# Exploring a minibinder's interface with a dehydratase domain

The target is a FAS1-like dehydratase domain-containing protein from unclassified Desulfobacteraceae: MPYYEDLKPGQKVISPSRTITDGMATVLIDVGGFTADQFNDEISANKTPLGWRAIPGRLVFALMGGLVERMKVFDTPGPGMLVGADKLVWKGPLRVGDTIHLEWEVTEMRETSNPRWGLVKNKETLLNQNDEVICTVEIAHLFEYKKNKDEQCSGKK

The starting design is a 65-residue minibinder: SDLSEDEEENLRENTRSLMAWAKKYRRKKGLGGDDEESKQKDKELLLHLAQIPGLDVEHVDKMVN

Structure prediction before any mutation:
């Protein structure tokens, strides 16, 4: 897992890929409570202008989070926390059966007042098996400093 | 309208990206064109695409008129 100091603006990381099987999509849609016929009924989906069953857009965002986790950048014991997400943009639909992967790129870094954590902002780009972009988002996470060994000393006050 | 500047920009970016996808998709199916019927079909697909994530379809419609 990278420390704050191991990262730099413009740095890219690529996630492993993942195939979204019919069984996986069905469970995800049901557990997520998405009841629209276009997500649950192939006959209904065939009547839409798209003509096939797409993954609900909010679940696409959840799948992006899972791909980031597979990159181990958020593996415990830290960075600890997702801070926020901005500029969530869907650039195309995701279809049941698609194989997806994620590009992760550092867009901004800044130190915080906390001696343990630096803030890293990154752009997440979800792509399918044809390298078509499906969704992008800007995310902020805390990353631990590599050289912050003095937190025992701060207890001295 | 009733959106802040940041909200307007976010929705405009979503609208632009989905419209580009819609035109590309229909062109791949041999359905693209610059006539009014083709433009209307592009818009119909766009509005469906916007509905999939739950974007405000009425505002998306206004942005492309």
């Amino acid at each position: 897992m990278p420390y704050y100091e191991d990262l730099k603006p413009g740095q890219k990381v690529i996630s492993p890929s993942r195939t979204i099987t019919d069984g996986m999509a069905t469970v995800l849609i049901d557990v997520g409570g998405f009841t629209a016929d276009q997500f649950n009924d192939e006959i209904s989906a065939n009547k839409t202008p798209l003509g096939w069953r797409a993954i609900p857009g909010r679940l696409v965002f959840a799948l992006m989070g899972g791909l980031v986790e597979r990159m181990k950048v958020f593996d415990t014991p830290g960075p600890g926390m997702l801070v926020g997400a901005d500029k969530l943009v869907w650039k195309g639909p995701l279809r049941v059966g698609d194989t997806i992967h994620l590009e992760w790129e550092v867009t901004e870094m800044r130190e915080t007042s906390n001696p343990r954590w630096g803030l890293v902002k990154n752009k997440e780009t979800l792509l399918n098996q044809n390298d078509e972009v499906i969704c992008t988002v800007e995310i902020a996470h805390l990353f631990e400093y590599k050289k912050n060994k003095d937190e025992q000393c701060s207890g001295k006050k | 309208s009733d959106l802040s500047e940041d909200e307007e920009e976010n929705l405009r970016e979503n609208t632009r990206s989905l419209m580009a996808w819609a035109k590309k998709y229909r062109r791949k199916k041999g359905l693209g064109g610059d006539d009014e019927e083709s433009k209307q079909k592009d818009k119909e697909l766009l509005l469906h695409l916007a509905q999939i994530p739950g974007l405000d379809v009425e505002h998306v419609d206004k942005m492309v008129n």

The site on the target comprises helical residues Q38, F39, G57 and R58, and loop residues including T48 to L50, W52, A54 and L88 to P93. The binder faces it with two helices. All structures and outcomes here are computed rather than measured, so real binding may differ.

Each step alters the current lead, which at first is the starting design.

## Step 1: positions 13, 14 and 51

The binder's E13 and N14 rest against target V89, N14 hydrogen-bonds to the backbone of target L88 and W90, and Q51 bonds to target Q38. In the model, do E to W at position 13, N to R at 14 and Q to V at 51 tighten or loosen the complex?

They loosen it, leaving no reliable pose. Lost hydrogen bonds or added bulk could be responsible, but the three changes cannot be separated.

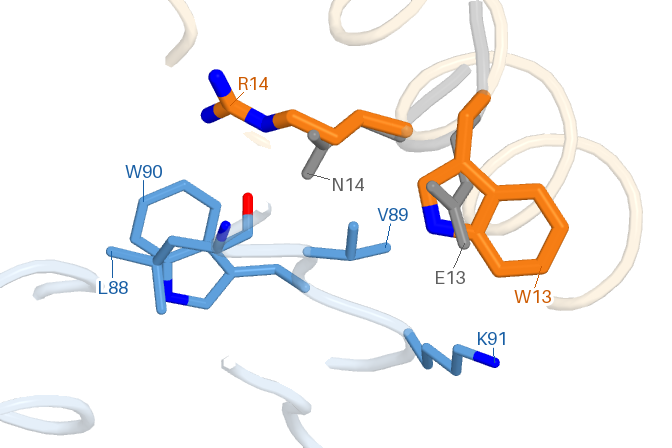
N to R at 14 and E to W at 13, overlaid on the earlier pose near target L88 to K91, with old side chains gray, new ones orange and target residues blue. Only one of the repeated predictions is pictured each time, with dashes for its possible hydrogen bonds; the text follows the consensus of the predictions, so the two can differ.

## Step 2: position 45

L45, in the binder's second helix, packs against target P49 and L50. After L to K at position 45, how well is the binder expected to bind?

Probably less well, and its placement becomes uncertain. A charged tip likely suits this nonpolar patch poorly.

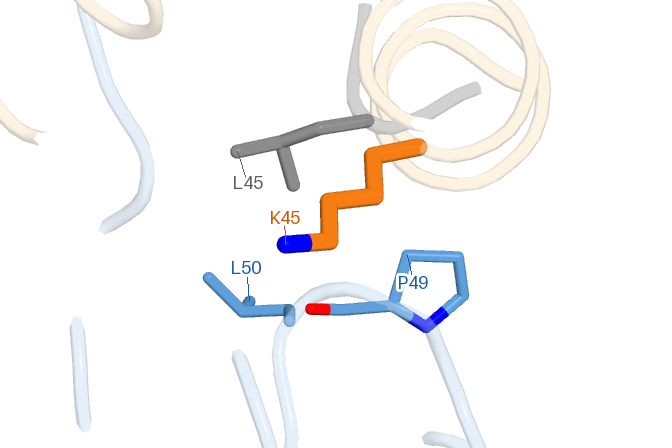
L to K at 45, overlaid on the earlier pose beside target P49 and L50.

## Step 3: position 45

Is L to V at position 45, facing the same target P49 and L50, bad news for predicted binding?

Yes, it suffers, and no dependable pose emerges. Valine is nonpolar but shorter and less comfortable in a helix, so greasiness alone seems insufficient.

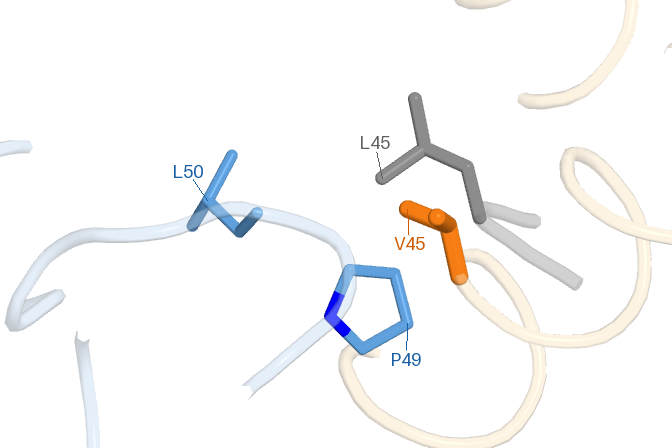
L to V at 45, overlaid on the earlier pose beside target P49 and L50.

## Step 4: positions 18, 48 and 51

The binder's L18 lies against target W90 and K91, H48 lies against target T48 to L50, and Q51 bonds to target Q38. Are L to F at position 18, H to Y at 48 and Q to D at 51 estimated to strengthen, weaken or preserve binding?

They weaken it, by this estimate, and the model cannot settle on a placement. The larger rings may crowd the interface, or aspartate may fall short of Q38.

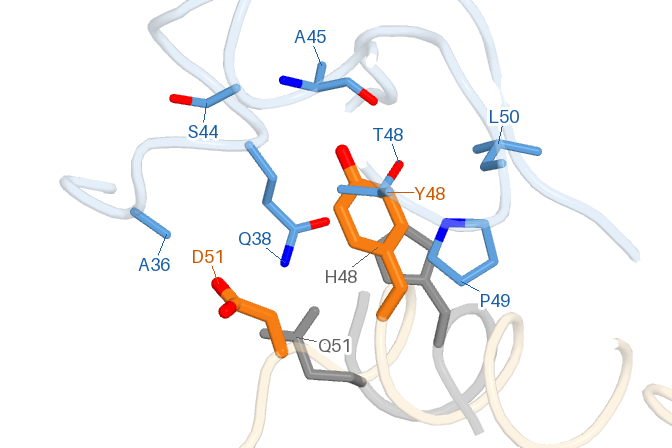
H to Y at 48 and Q to D at 51, overlaid on the earlier pose near target Q38 and T48 to L50.

## Step 5: positions 10, 17 and 52

The binder's N10 grazes target K87 to V89, while S17 bonds to the backbone of target W90 and touches K91. I52 packs against target F39 and A54 and shares a backbone hydrogen bond with G57. Do N to Q at position 10, S to D at 17 and I to M at 52 tighten or loosen the modelled complex?

They loosen it, with no trustworthy pose. Aspartate may sit poorly against the target's backbone, or methionine may fit less snugly, though neither is tested alone.

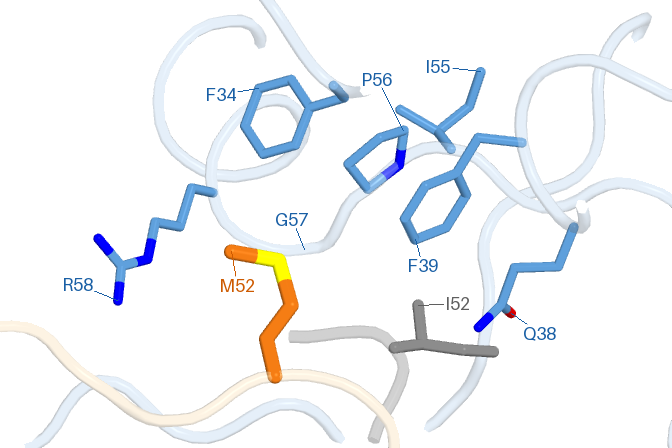
I to M at 52, overlaid on the earlier pose near target Q38, F39 and G57.

## Step 6: positions 10, 21 and 51

The binder's W21 spans target L50, G92 and P93, N10 skims target K87 to V89, and Q51 bonds to target Q38. After N to D at position 10, W to F at 21 and Q to N at 51, how well is it predicted to bind?

Probably less well, with its position in doubt. A smaller ring might bridge the two target loops less fully, but the other changes could matter as much.

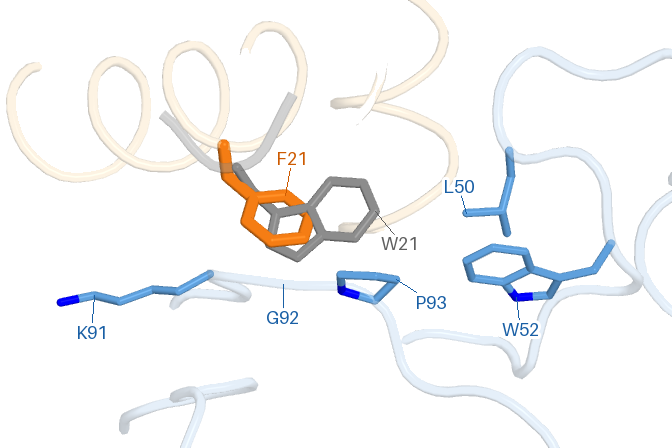
W to F at 21, with target L50, W52 and K91 to P93.

## Step 7: position 13

E13, in the binder's first helix, leans on target V89. Is E to A at position 13 bad news for binding in the model?

Yes, predicted binding drops and the pose becomes unreliable. Alanine removes both reach and negative charge, and either might matter.

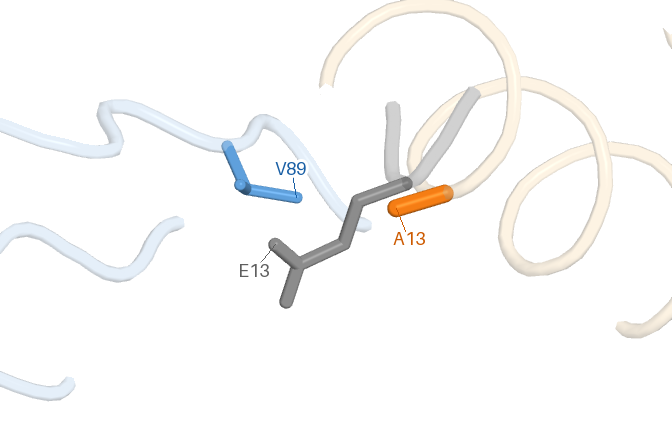
E to A at 13, overlaid on the earlier pose beside target V89.

## Step 8: positions 13, 24 and 45

The binder's E13 meets target V89, K24 brushes target E132, and L45 covers target P49 and L50. What is the forecast for E to I at position 13, K to R at 24 and L to S at 45?

Weaker binding, without a convincing pose. Losing leucine is a plausible cause, given steps 2 and 3, although its share cannot be isolated.

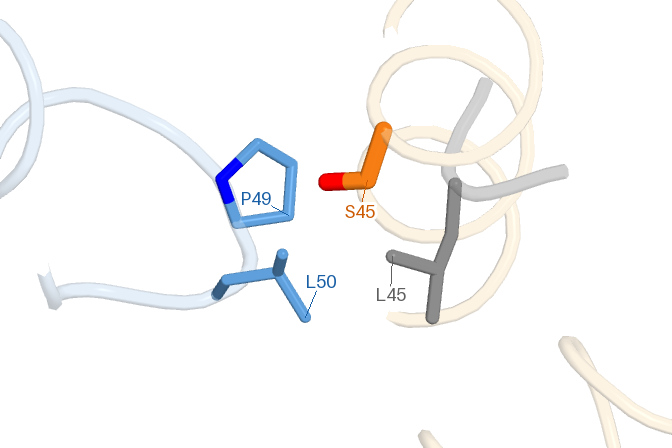
L to S at 45, with target P49 and L50.

## Step 9: positions 6, 27 and 48

The binder's D6 and R27 make no lasting contact with the target, while H48 packs against target T48 to L50. Do D to E at position 6, R to K at 27 and H to N at 48 tighten or loosen the computed complex?

They loosen it, and the placement is unclear. Position 48 is the likeliest cause, since the other changes are conservative and make no use of an established contact.

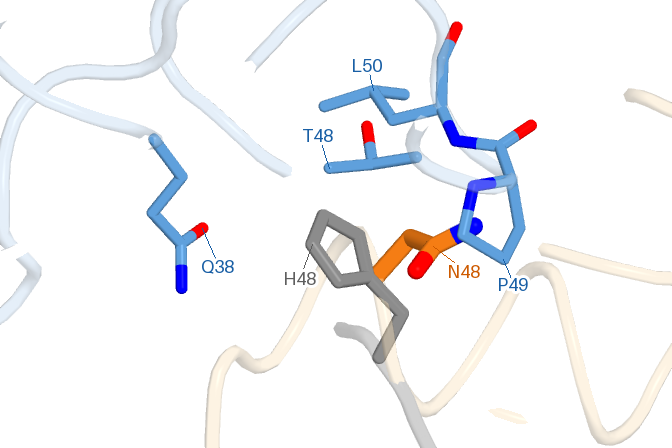
H to N at 48, overlaid on the earlier pose near target Q38 and T48 to L50.

## Step 10: position 14

The binder's N14 bonds to the backbone of target L88 and W90 and touches V89. After N to Y at position 14, how well is the binder expected to bind?

Probably less well, and no firm pose is found. Asparagine's compact amide can both donate and accept hydrogen bonds along an exposed backbone, an arrangement tyrosine is unlikely to copy.

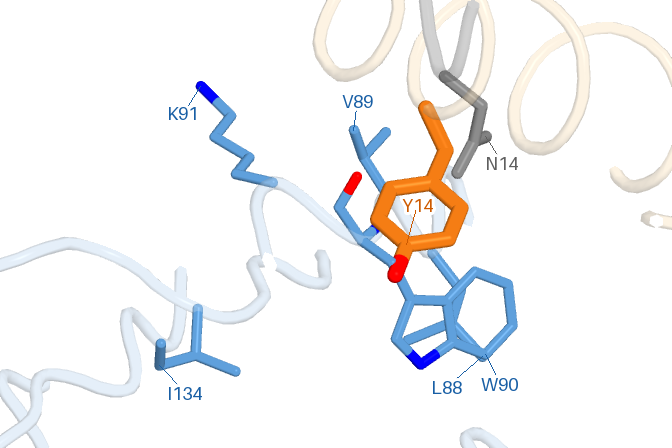
N to Y at 14, overlaid on the earlier pose near target L88 to K91 and I134.

## Step 11: position 48

The binder's H48 rests on target T48, P49 and L50. Is H to N at position 48, on its own, bad news for predicted binding?

Yes, it falls, again without a secure pose, so this change could account for step 9. Asparagine may be too short to engage the loop. The starting design remains the current lead.

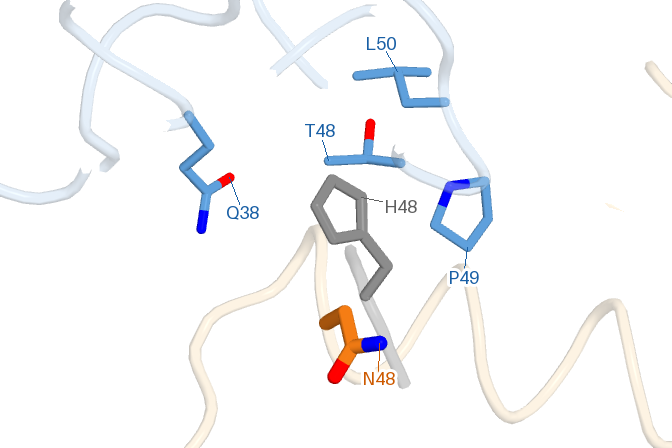
H to N at 48 alone, overlaid on the earlier pose near target Q38 and T48 to L50.

## Step 12: position 53

P53, at the end of the binder's second helix, packs against target W90. Is P to H at position 53 estimated to strengthen, weaken or preserve binding?

It strengthens it greatly, by this estimate, and the variant becomes the current lead. H53 keeps the W90 contact and also reaches target G57 and P93. Elsewhere, the binder's H48 gains a hydrogen bond to target T48, and L18 loses touch with target K91. The longer side chain probably fills space that proline leaves empty, and removing proline may also relax the backbone.

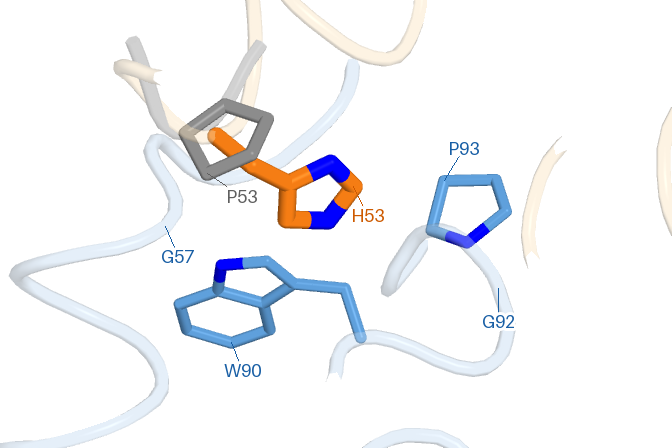
P to H at 53, with target G57, W90, G92 and P93.

## Step 13: positions 10, 48 and 53

The binder's N10 has only glancing contact with target K87 to V89. H48 now bonds to target Q38 and T48 and packs against both and P49, while H53 touches target G57, W90 and P93. Do N to F at position 10, H to Q at 48 and H to M at 53 tighten or loosen the modelled complex?

They tighten it, and all three are carried forward. F10 packs against target L88. Q48 keeps both hydrogen bonds and adds one to the backbone of target L50. M53 retains W90 and P93 but not G57, and the binder's S17 slips off target K91. Added nonpolar packing and the new bond could both help, but no single change can take the credit.

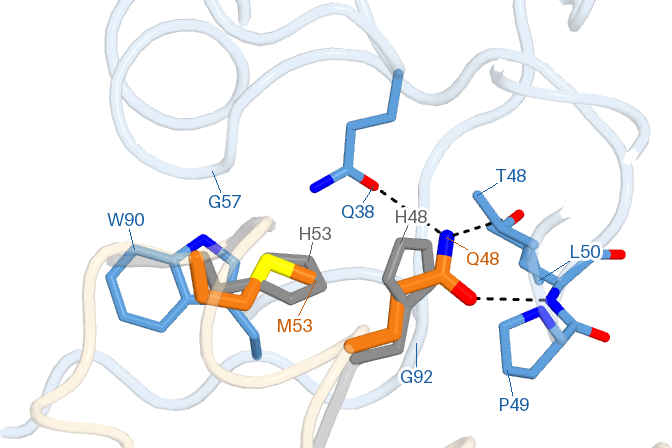
H to Q at 48 and H to M at 53, with target Q38, T48 to L50, G57, W90 and G92.

## Step 14: positions 17, 29 and 48

The binder's S17 bonds to the backbone of target W90, K29 has no stable contact, and Q48 bonds to target Q38, T48 and L50. After S to A at position 17, K to L at 29 and Q to H at 48, how well is it predicted to bind?

Probably about as well, so the current lead stays. A17 gives up the hydrogen bond and packs against target K91, while L29 stays clear. H48 still bonds to Q38 and T48, but both it and the binder's Y25 lose hold of target L50, and M53 picks up target G57. Gains may offset losses, and the bonds from S17 and to L50 appear dispensable in this combination.

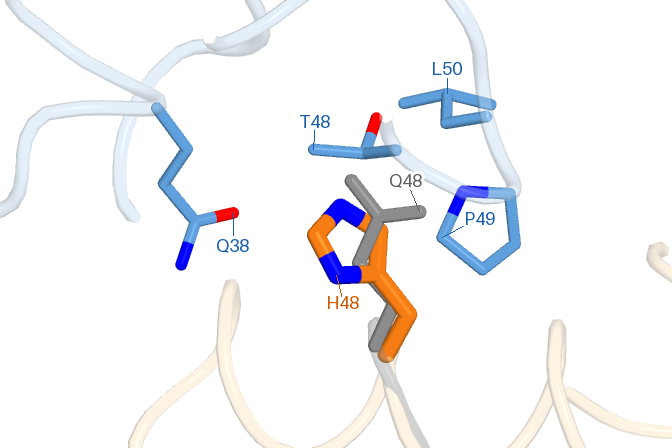
Q to H at 48, with target Q38 and T48 to L50.

## Step 15: position 14

The binder's N14 still bonds to the backbone of target L88 and W90 and touches V89. Is N to V at position 14 bad news for computed binding?

Yes, it suffers badly, and the change is dropped. V14 packs against V89 and W90 but cannot make the side-chain hydrogen bonds, and S17 loses its bond to W90 too. The binder's F10, S17 and W21 gain contacts with target K87, K91 and W52, respectively. As with tyrosine, the missing amide is the likely cause, and extra packing apparently cannot replace it.

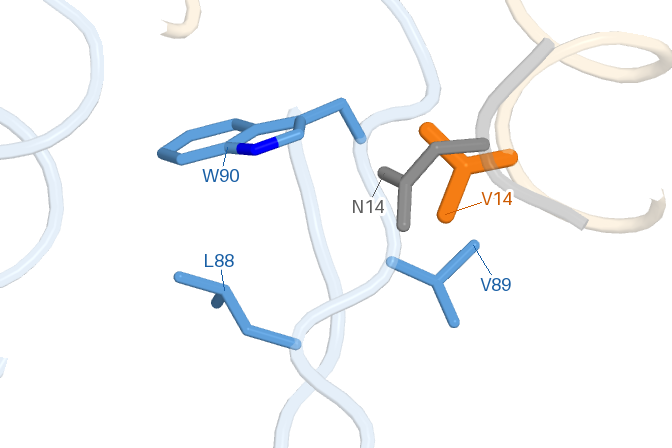
N to V at 14, with target L88, V89 and W90.

## Step 16: position 13

The binder's E13 still leans on target V89. Is E to D at position 13 estimated to strengthen, weaken or preserve binding?

It preserves it, by this estimate, and the current lead is unchanged. D13 only skims V89, while the binder's S17 regains target K91. Set beside alanine's result, this hints that charge or polarity matters more than packing. However, the contacts reveal no charged partner, and alanine was tried in an earlier design.

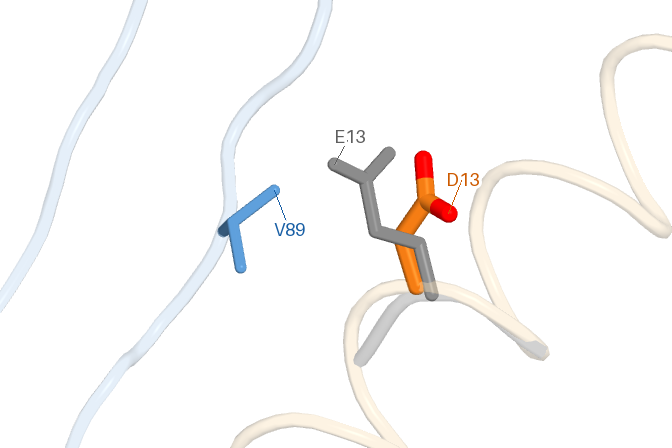
E to D at 13, with target V89.

## The final design

The best design comes from step 13, with F10, Q48 and M53 replacing the original N, H and P. It is predicted to bind far better than the start, and the model is confident in its interface: SDLSEDEEEFLRENTRSLMAWAKKYRRKKGLGGDDEESKQKDKELLLQLAQIMGLDVEHVDKMVN

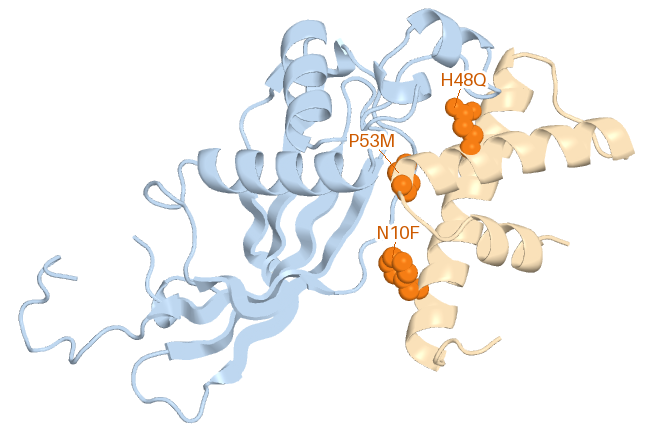
The whole final complex, with the target pale blue, the binder pale orange and side chains that differ from the start as orange spheres.

## What does this target want from a binder?

The predictions favor asparagine at binder position 14, bonding to the backbone of target L88 and W90, and leucine at 45, covering target P49 and L50. At 53 they favor a longer side chain, histidine or methionine, that reaches both target W90 and P93. Position 48 suits glutamine or histidine, able to bond to target Q38 and T48, and position 13 accepts either acidic residue.

The binder's F10, L18, W21, Y25, L49, I52 and L55 supply further nonpolar packing in the model, though none is tested alone. The predictions argue against tyrosine or valine at 14, lysine or valine at 45, asparagine at 48, alanine at 13 and proline at 53, and above all against trading the backbone hydrogen bonds at 14 for extra packing.